A minibinder against a GCN5 family acetyltransferase

The surface covered by this binder is an exposed strand edge on a GCN5 family acetyltransferase from Gammaproteobacteria, together with an adjoining polar loop, aromatic side chains from a nearby helix, and the start of the target chain. The binder, 87 residues long, lays its first strand along that edge and rests a helix beside it.

Target sequence: MSSADLPALYDIYTDKEVVNNNRYLPDIKREEFDSMFNDSQLNFVAVESDGELLGHLAINSTPKPRLKHSASFGIAVAKTSRGKGVGRFLMEYLLSYCDEQLNLTRLELEVHANNVAALALYKSFGFEVEGTKRKAVLVEDDLIDIVIMSRVQT

Starting binder: MLYLVGDFDNGEINIISKDGRVSGRLPPGQDPENAKLEISNNAEKAGLKGPIKRVVTVKLSPSMNLSEIIRKLIQAIKEELEKVLSQ

A model of the two together, with the target as the first chain:
């Protein structure tokens, strides 16, 4: 990912609703955001026909031999694109990519407990709750639980 | 229509339509003034798998951001598909 790609991603990740549902980007400045991307991450964007960026999928692989069967991921959907099926589109691609290209046994994620839409989306794709980190993140003066979910394949 | 665009790290841009009917690949090391976009039908997710059906020239600029580049590439893909369907 080049530096020319980052402004549009910054706009997606600094939207208030995205920030409030993502423990890693509360009030991040542009230069701090840019420094978070690295070579171990695979990045995909969903775009409309006019080139508008609507969402981002990041897949984080684990280089350690005992963890190579698993990965984590993140999905962010732009405020203007909600209700257009972008999250479902990215999930379908993620699962196909991980099953066909990476041969992963386990996908895992963390999601804010109050992100009802994301929880429903992940459950619809076969993710199950493994646990809850109680009061794990501060968002706008509220302590929010984080739900740990995974999808395990044979 | 939605498109998926991925894997920018090697200087390559891959574009796949949501329905999988069309894809485009911009190989690394292109001259921006004369960039060669490879277009194929029946693409598979995560990359171009079908035979390359068309190669088109797209004029890009070093000052373009990702959105601007993607828009031009998608427009080129759509124009080539319209030519085929209209014949």
């Amino acid at each position: 990912m080049s530096s020319a790609d980052l402004p549009a991603l910054y706009d997606i990740y600094t939207d208030k609703e995205v920030v409030n549902n993502n423990r890693y980007l509360p009030d991040i400045k542009r230069e701090e955001f840019d420094s978070m991307f690295n070579d171990s991450q695979l990045n995909f964007v969903a775009v409309e026909s006019d080139g508008e960026l609507l969402g981002h999928l990041a897949i984080n692989s684990t280089p350690k031999p005992r963890l190579k069967h698993s990965a984590s991921f993140g999905i962010a959907v732009a405020k203007t694109s909600r209700g257009k099926g972008v999250g479902r589109f990215l999930m379908e691609y993620l699962l196909s990519y991980c099953d066909e290209q990476l041969n992963l046994t386990r996908l895992e994620l963390e999601v804010h407990a109050n992100n009802v839409a994301a929880l429903a989306l992940y459950k619809s794709f076969g993710f199950e709750v493994e646990g809850t980190k109680r009061k794990a993140v501060l968002v706008e003066d509220d302590l929010i639980d984080i739900v740990i979910m995974s999808r395990v394949q044979t | 229509m939605l498109y998926l665009v991925g894997d920018f790290d090697n200087g390559e841009i891959n574009i796949i339509s949501k329905d999988g009917r069309v894809s485009g690949r911009l190989p690394p090391g292109q001259d921006p003034e004369n960039a060669k976009l490879e277009i194929s039908n029946n693409a598979e997710k995560a990359g171009l798998k079908g035979p390359i059906k068309r190669v088109v020239t797209v004029k890009l600029s070093p000052s373009m951001n990702l959105s601007e580049i993607i828009r031009k590439l998608i427009q080129a893909i759509k124009e080539e598909l319209e030519k085929v369907l209209s014949q």

All structures and outcomes here are model predictions, and experiments might show different effects on binding. Each variant is compared with the template, the best design up to that point.

The first variant is M1->H + Y3->V. In the starting binder, the backbone of M1 hydrogen-bonds to target E48 and S49, while Y3 pairs its backbone with target V47 and lies against S49. The result is a large predicted loss, and the model cannot place the binder reliably. Either replacement could have unsettled this end of the paired strand.

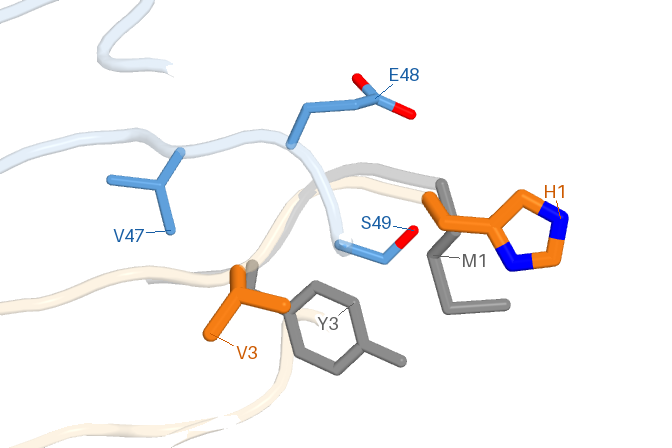
Y3->V and M1->H near target V47, E48 and S49, with old side chains gray, new ones orange and target residues blue. In every panel, a dashed line is a polar contact in that particular model; only those that persist from model to model count as bonds in the text.

M1->H + Y3->F changes the same two residues facing target V47, E48 and S49. Predicted affinity decreases. Binder F3 keeps the tyrosine's contacts, but the binder shifts and its R71 leaves target D50. Since only position 3 differs from the previous variant, phenylalanine appears better tolerated than valine in this setting.

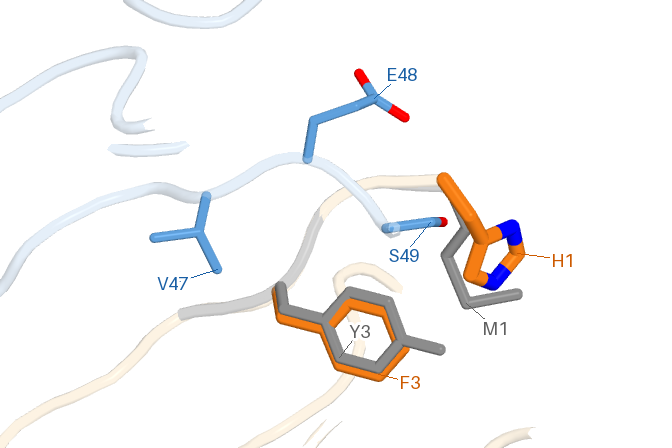
Y3->F and M1->H beside target V47, E48 and S49.

In Y3->H + D9->S + I70->Y, the tyrosine changes along with D9, which grazes target Q41, and I70, a helix residue resting on target V47. The variant comes out far behind in the prediction, with no dependable bound structure. A bulky ring at position 70 might crowd the strand pairing, although no single replacement can be blamed.

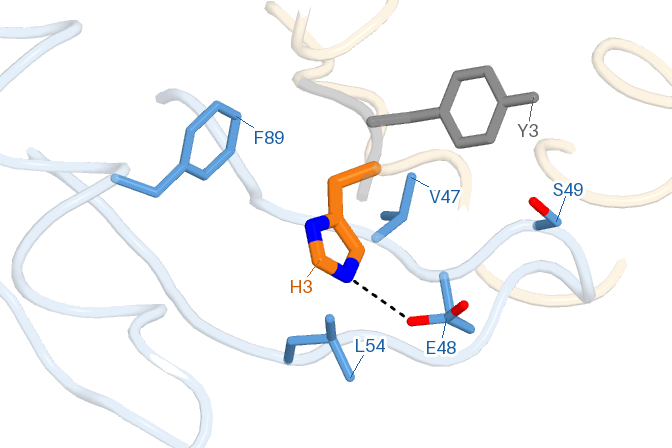
Y3->H with target V47, E48, S49, L54 and F89.

D7->H + D9->M + K18->Y also alters position 9, together with D7, whose backbone pairs with target N43, and K18, which lies on target F89. By the model, this variant is much less likely to bind. Its placement is too uncertain for contacts to explain why.

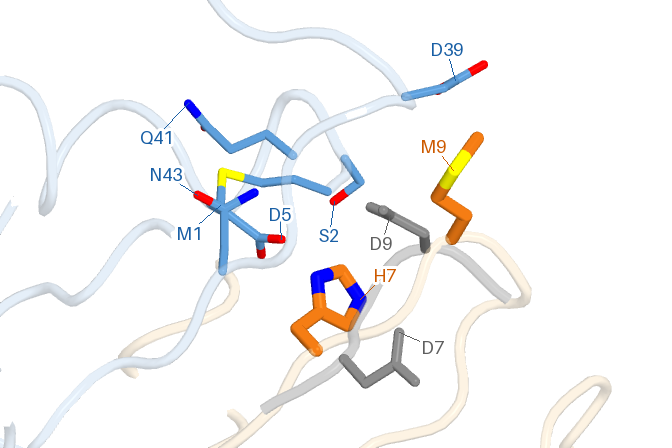
D9->M and D7->H, overlaid on the template's pose, near target M1, D5, D39, Q41 and N43.

M1->P + L4->I + V5->A reaches from the binder's tip into the middle of the strand, where L4 sits among target F44, F89 and Y93, and V5 meets target V45 and V47. Predicted affinity decreases sharply, and no convincing complex emerges. Alanine offers less nonpolar surface and favors strands less than valine, and proline restricts the backbone, so either may contribute.

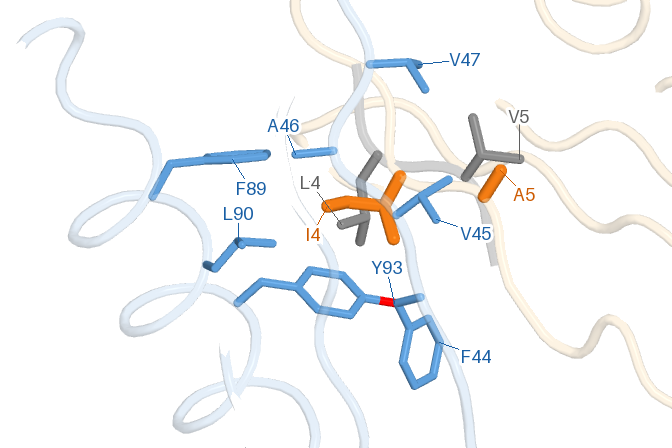
L4->I and V5->A among target F44, V45, V47, F89 and Y93.

Next is L2->M + G6->Q + D9->P. Binder L2 touches target E48 and F89, whereas G6 only skims target N43 and F44, as D9 does Q41. There is a predicted gain, and this variant becomes the template. In a shifted arrangement, M2 reaches target L54, V86 and F89, Q6 lies on target F44, and P9 has no consistent partner. Flexible methionine plausibly fits the nonpolar patch better, while glutamine supplies a side chain where glycine has none, but their contributions are not separated.

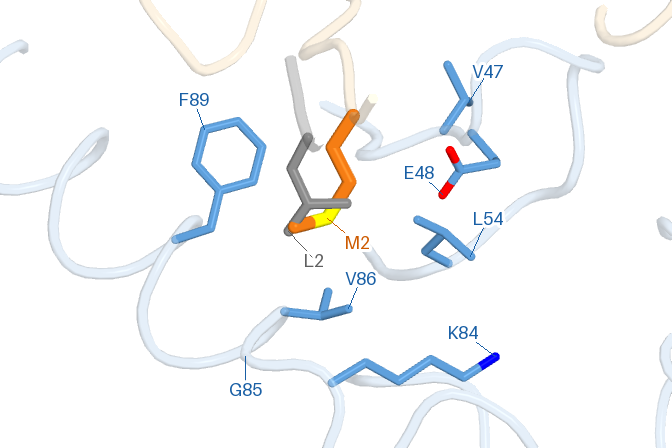
L2->M near target E48, L54, V86 and F89.

M2->L + Q6->N + S63->D restores leucine at that patch, shortens the side chain on target F44, and adds a charge at a loop position with no regular target contact. A large predicted loss follows. The binder moves, and L2 touches only target E48, though N6 still reaches F44. This supports a role for methionine's nonpolar contacts without isolating it.

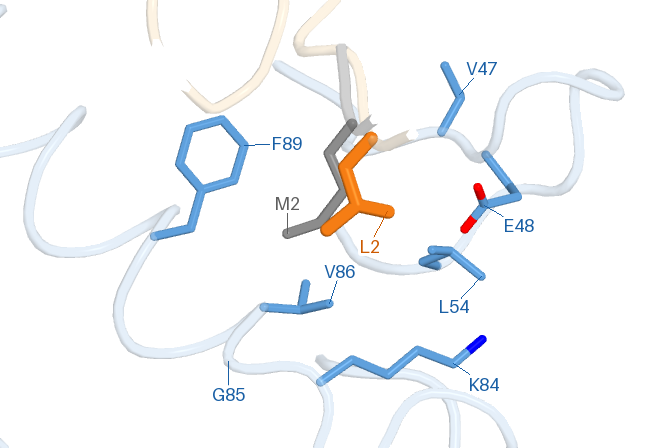
M2->L with target E48, L54, V86 and F89.

L4->N + R71->N replaces the leucine in the target's aromatic cluster and a helix arginine that now just brushes target D50 and G51. The variant falls far behind in the prediction and has no well-defined binding position. A likely cost is burying a polar amide among rings that offer few hydrogen-bond partners in exchange for water.

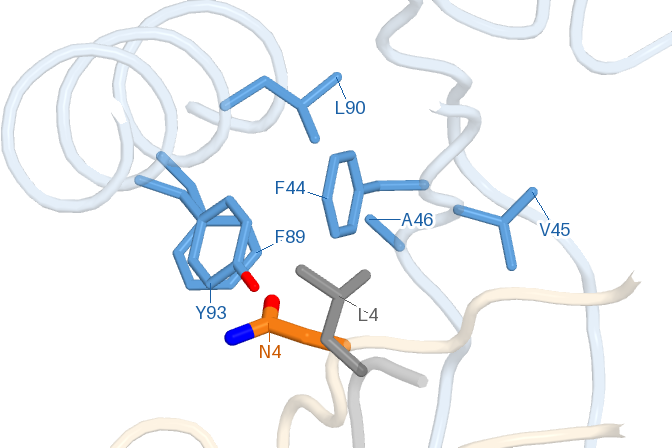
L4->N facing target F44, F89 and Y93.

L4->I + K59->E + K78->E changes the same leucine and two lysines: K59 has no steady partner, and K78 is marginally in contact with target S49. Predicted affinity increases, and all three replacements enter the template. Binder I4 keeps the aromatic contacts and adds target A46, E78 hydrogen-bonds to target S49, and E59 stays uninvolved. Isoleucine suits a strand and carboxylate is a good hydrogen-bond acceptor, so both may help. The earlier loss involving L4->I probably arose from its companions or its setting.

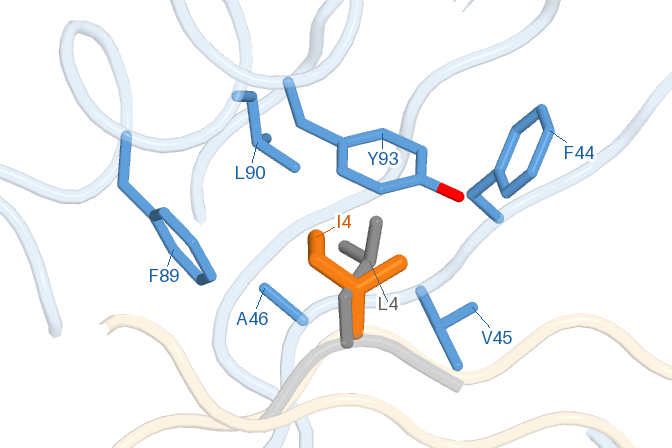
L4->I among target F44, A46, F89 and Y93.

In D7->Q + K18->L + E78->L, the old D7 now only grazes target M1, S2 and N43, K18 rests on target F89, and E78 bonds to target S49. The model makes this variant less likely to bind. Binder Q7 remains loosely engaged and L18 still covers the ring, but L78 cannot form the side-chain hydrogen bond, which may account for the loss.

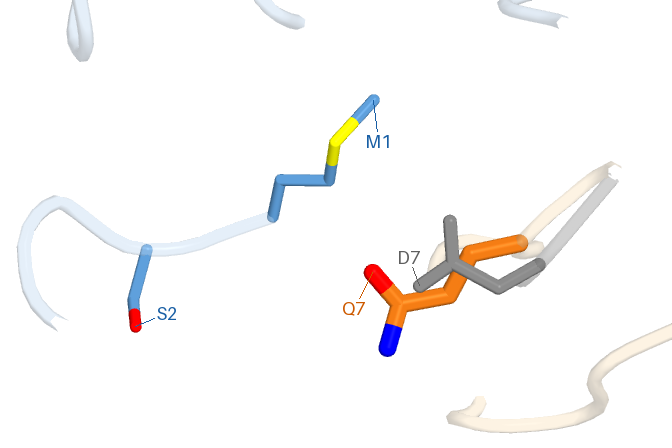
D7->Q beside target M1 and S2.

M2->W + V5->S + K18->V changes the methionine against target L54, K84, V86 and F89, the valine paired with target V45, and the lysine on F89. The predicted loss is large, and the bound arrangement is unresolved. As with alanine earlier, a small residue at position 5 may weaken the strand, although the two replacements around target F89 could matter as much.

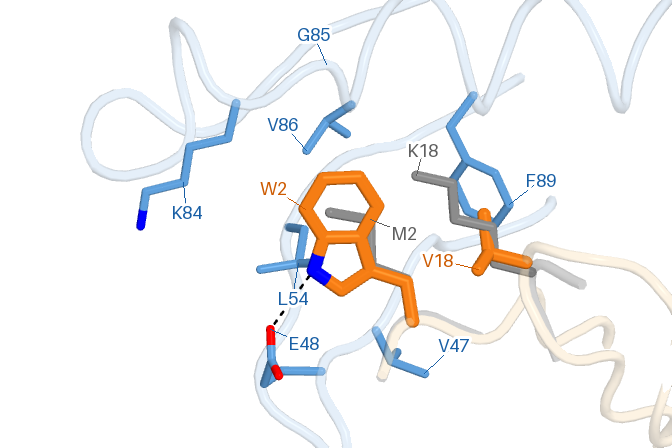
M2->W and K18->V near target L54, K84, V86 and F89.

D7->L + I70->L alters two lightly engaged residues, one near target M1, S2 and N43, the other near target V47. It comes out ahead in the prediction and becomes the template. Binder L7 nestles against target M1, D5 and V45 and pairs its backbone with N43, while L70 settles on target V47. Binder F8 and S67 also gain hydrogen bonds to the backbones of target M1 and G51, respectively. Closer packing probably contributes, as may removing a negative charge near target D5.

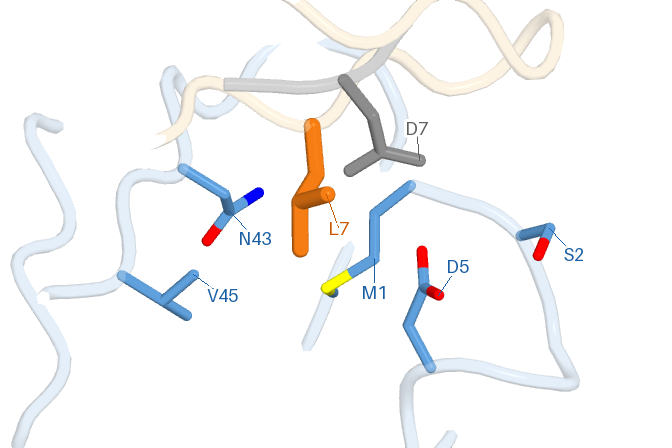
D7->L with target M1, S2, D5, N43 and V45.

Y3->I + I4->L changes the residue paired with target V47 and its neighbor in the aromatic cluster. Predicted affinity is essentially unchanged, and the template stays. Binder I3 keeps the pairing and touches target V47 and S49, and L4 meets the same rings, but binder M1 loses its bonds to S49. Gains and losses may cancel, and an aromatic residue at position 3 does not seem essential.

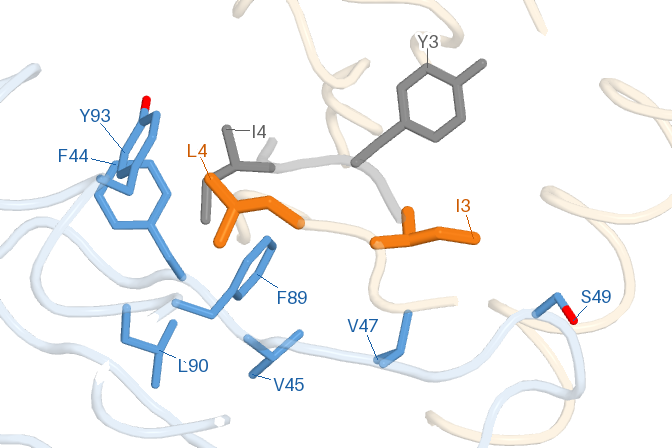
I4->L and Y3->I near target F44, V47, S49, F89 and Y93.

M2->W + Y3->V + L7->K replaces the methionine on target L54 and F89, the tyrosine paired with target V47, and the leucine on target M1, D5 and V45. The outcome is a predicted loss. Binder W2 spreads across the patch and hydrogen-bonds to target E48, V3 stays paired, and K7 forms a salt bridge with target D5. However, position 7 gives up its other contacts, and binder F8 loses its backbone bond. The new interactions apparently do not compensate for loosening this end of the strand.

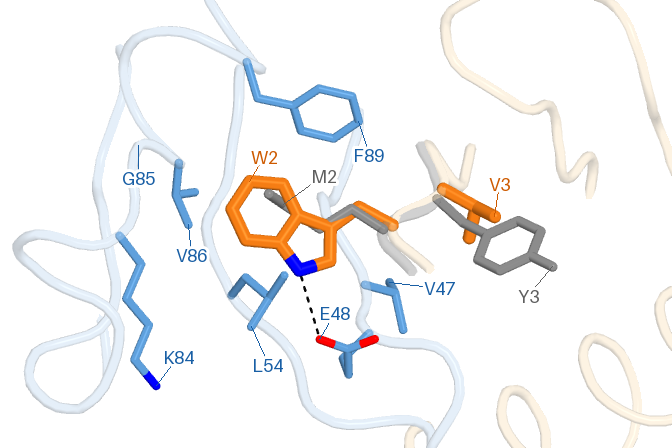
M2->W and Y3->V with target V47, E48, L54, K84, V86 and F89.

I4->N + L7->R changes that same leucine and the isoleucine among target F44, F89 and Y93. Predicted affinity decreases greatly. Binder N4 still touches the rings and R7 forms a salt bridge with target D5, but the backbone bonds at positions 7 and 8 disappear. Both variants carrying N4 fare very poorly, suggesting that contact with the cluster is not enough when the side chain is polar.

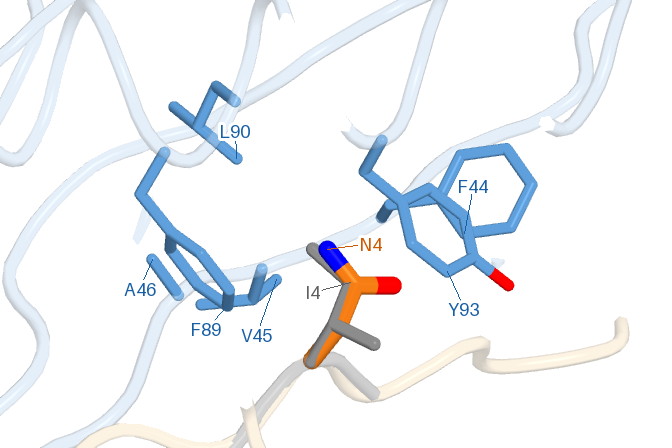
I4->N among target F44, F89 and Y93.

M1->L + V5->L + Q6->W involves the binder tip bonded to target E48 and S49, the valine on target V45, and the glutamine on target F44. This variant is far less likely to bind, by the model. Binder L5 adds target V47 and W6 adds target Y97, but L1 loses the bond to E48, the binder shifts, and its L7 and F8 lose contacts with the start of the target chain. The larger side chains may pry the strand out of position.

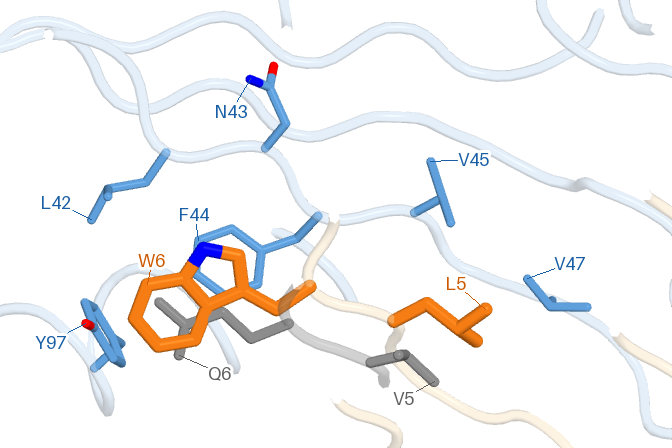
V5->L and Q6->W beside target F44, V45, V47 and Y97.

I4->K + R71->A changes the isoleucine in the cluster and an arginine that now hydrogen-bonds to the backbone of target D50. It comes out behind in the prediction. Binder K4 retains target F89 and Y93 but loses F44, and A71 touches D50 without the bond. Either a charge among the rings or the missing hydrogen bond could be responsible.

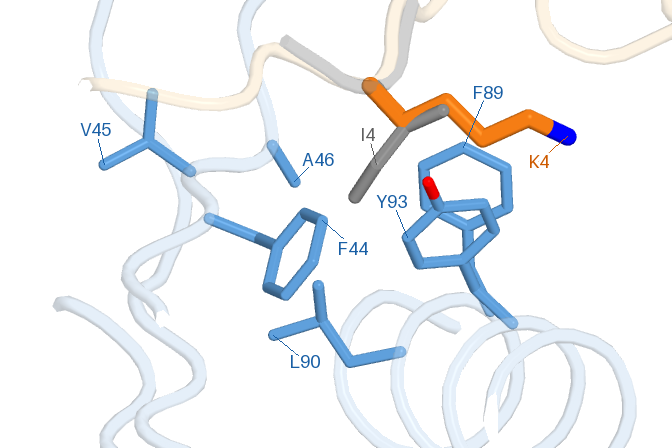
I4->K facing target F44, F89 and Y93.

The best design overall carries L2->M + L4->I + G6->Q + D7->L + D9->P + K59->E + I70->L + K78->E. It shows a large predicted gain over the start, and its interface is modelled with confidence.

Final binder: MMYIVQLFPNGEINIISKDGRVSGRLPPGQDPENAKLEISNNAEKAGLKGPIKRVVTVELSPSMNLSEILRKLIQAIEEELEKVLSQ

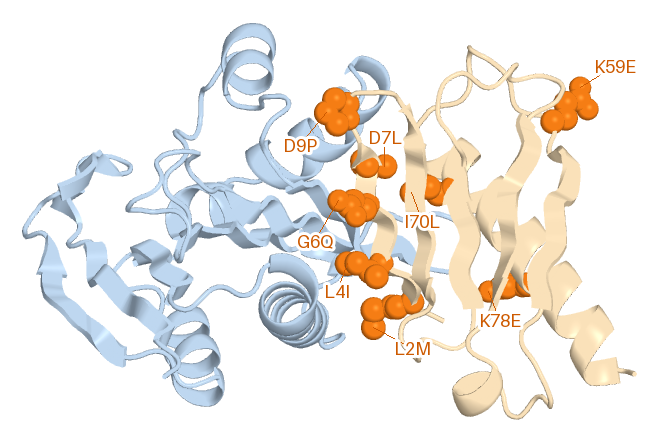
The whole final complex, with the target pale blue, the binder pale orange, and side chains that differ from the start as orange spheres.

The predictions favor a binder whose first strand stays paired along its length, with backbone bonds from positions 1, 3, 5 and 7 to target S49, V47, V45 and N43, and from position 8 to target M1. The preferred side chains are methionine at 2 for target L54 and F89, isoleucine or leucine at 4 for the aromatic cluster, valine at 5, glutamine at 6 over target F44, and leucine at 7. Position 3 accepts tyrosine or isoleucine. On the binder helix, the favored combination has leucine at 70 against target V47, with S67, R71 and E78 hydrogen-bonding to the target loop from S49 to G51.

Because the replacements come in groups, these preferences remain inferences. The predictions weigh against polar or charged residues at 4, charges at 7, shrinking position 5, and enlarging 5 and 6 together. They do not favor extra contacts or a salt bridge gained at the expense of the strand's backbone bonds.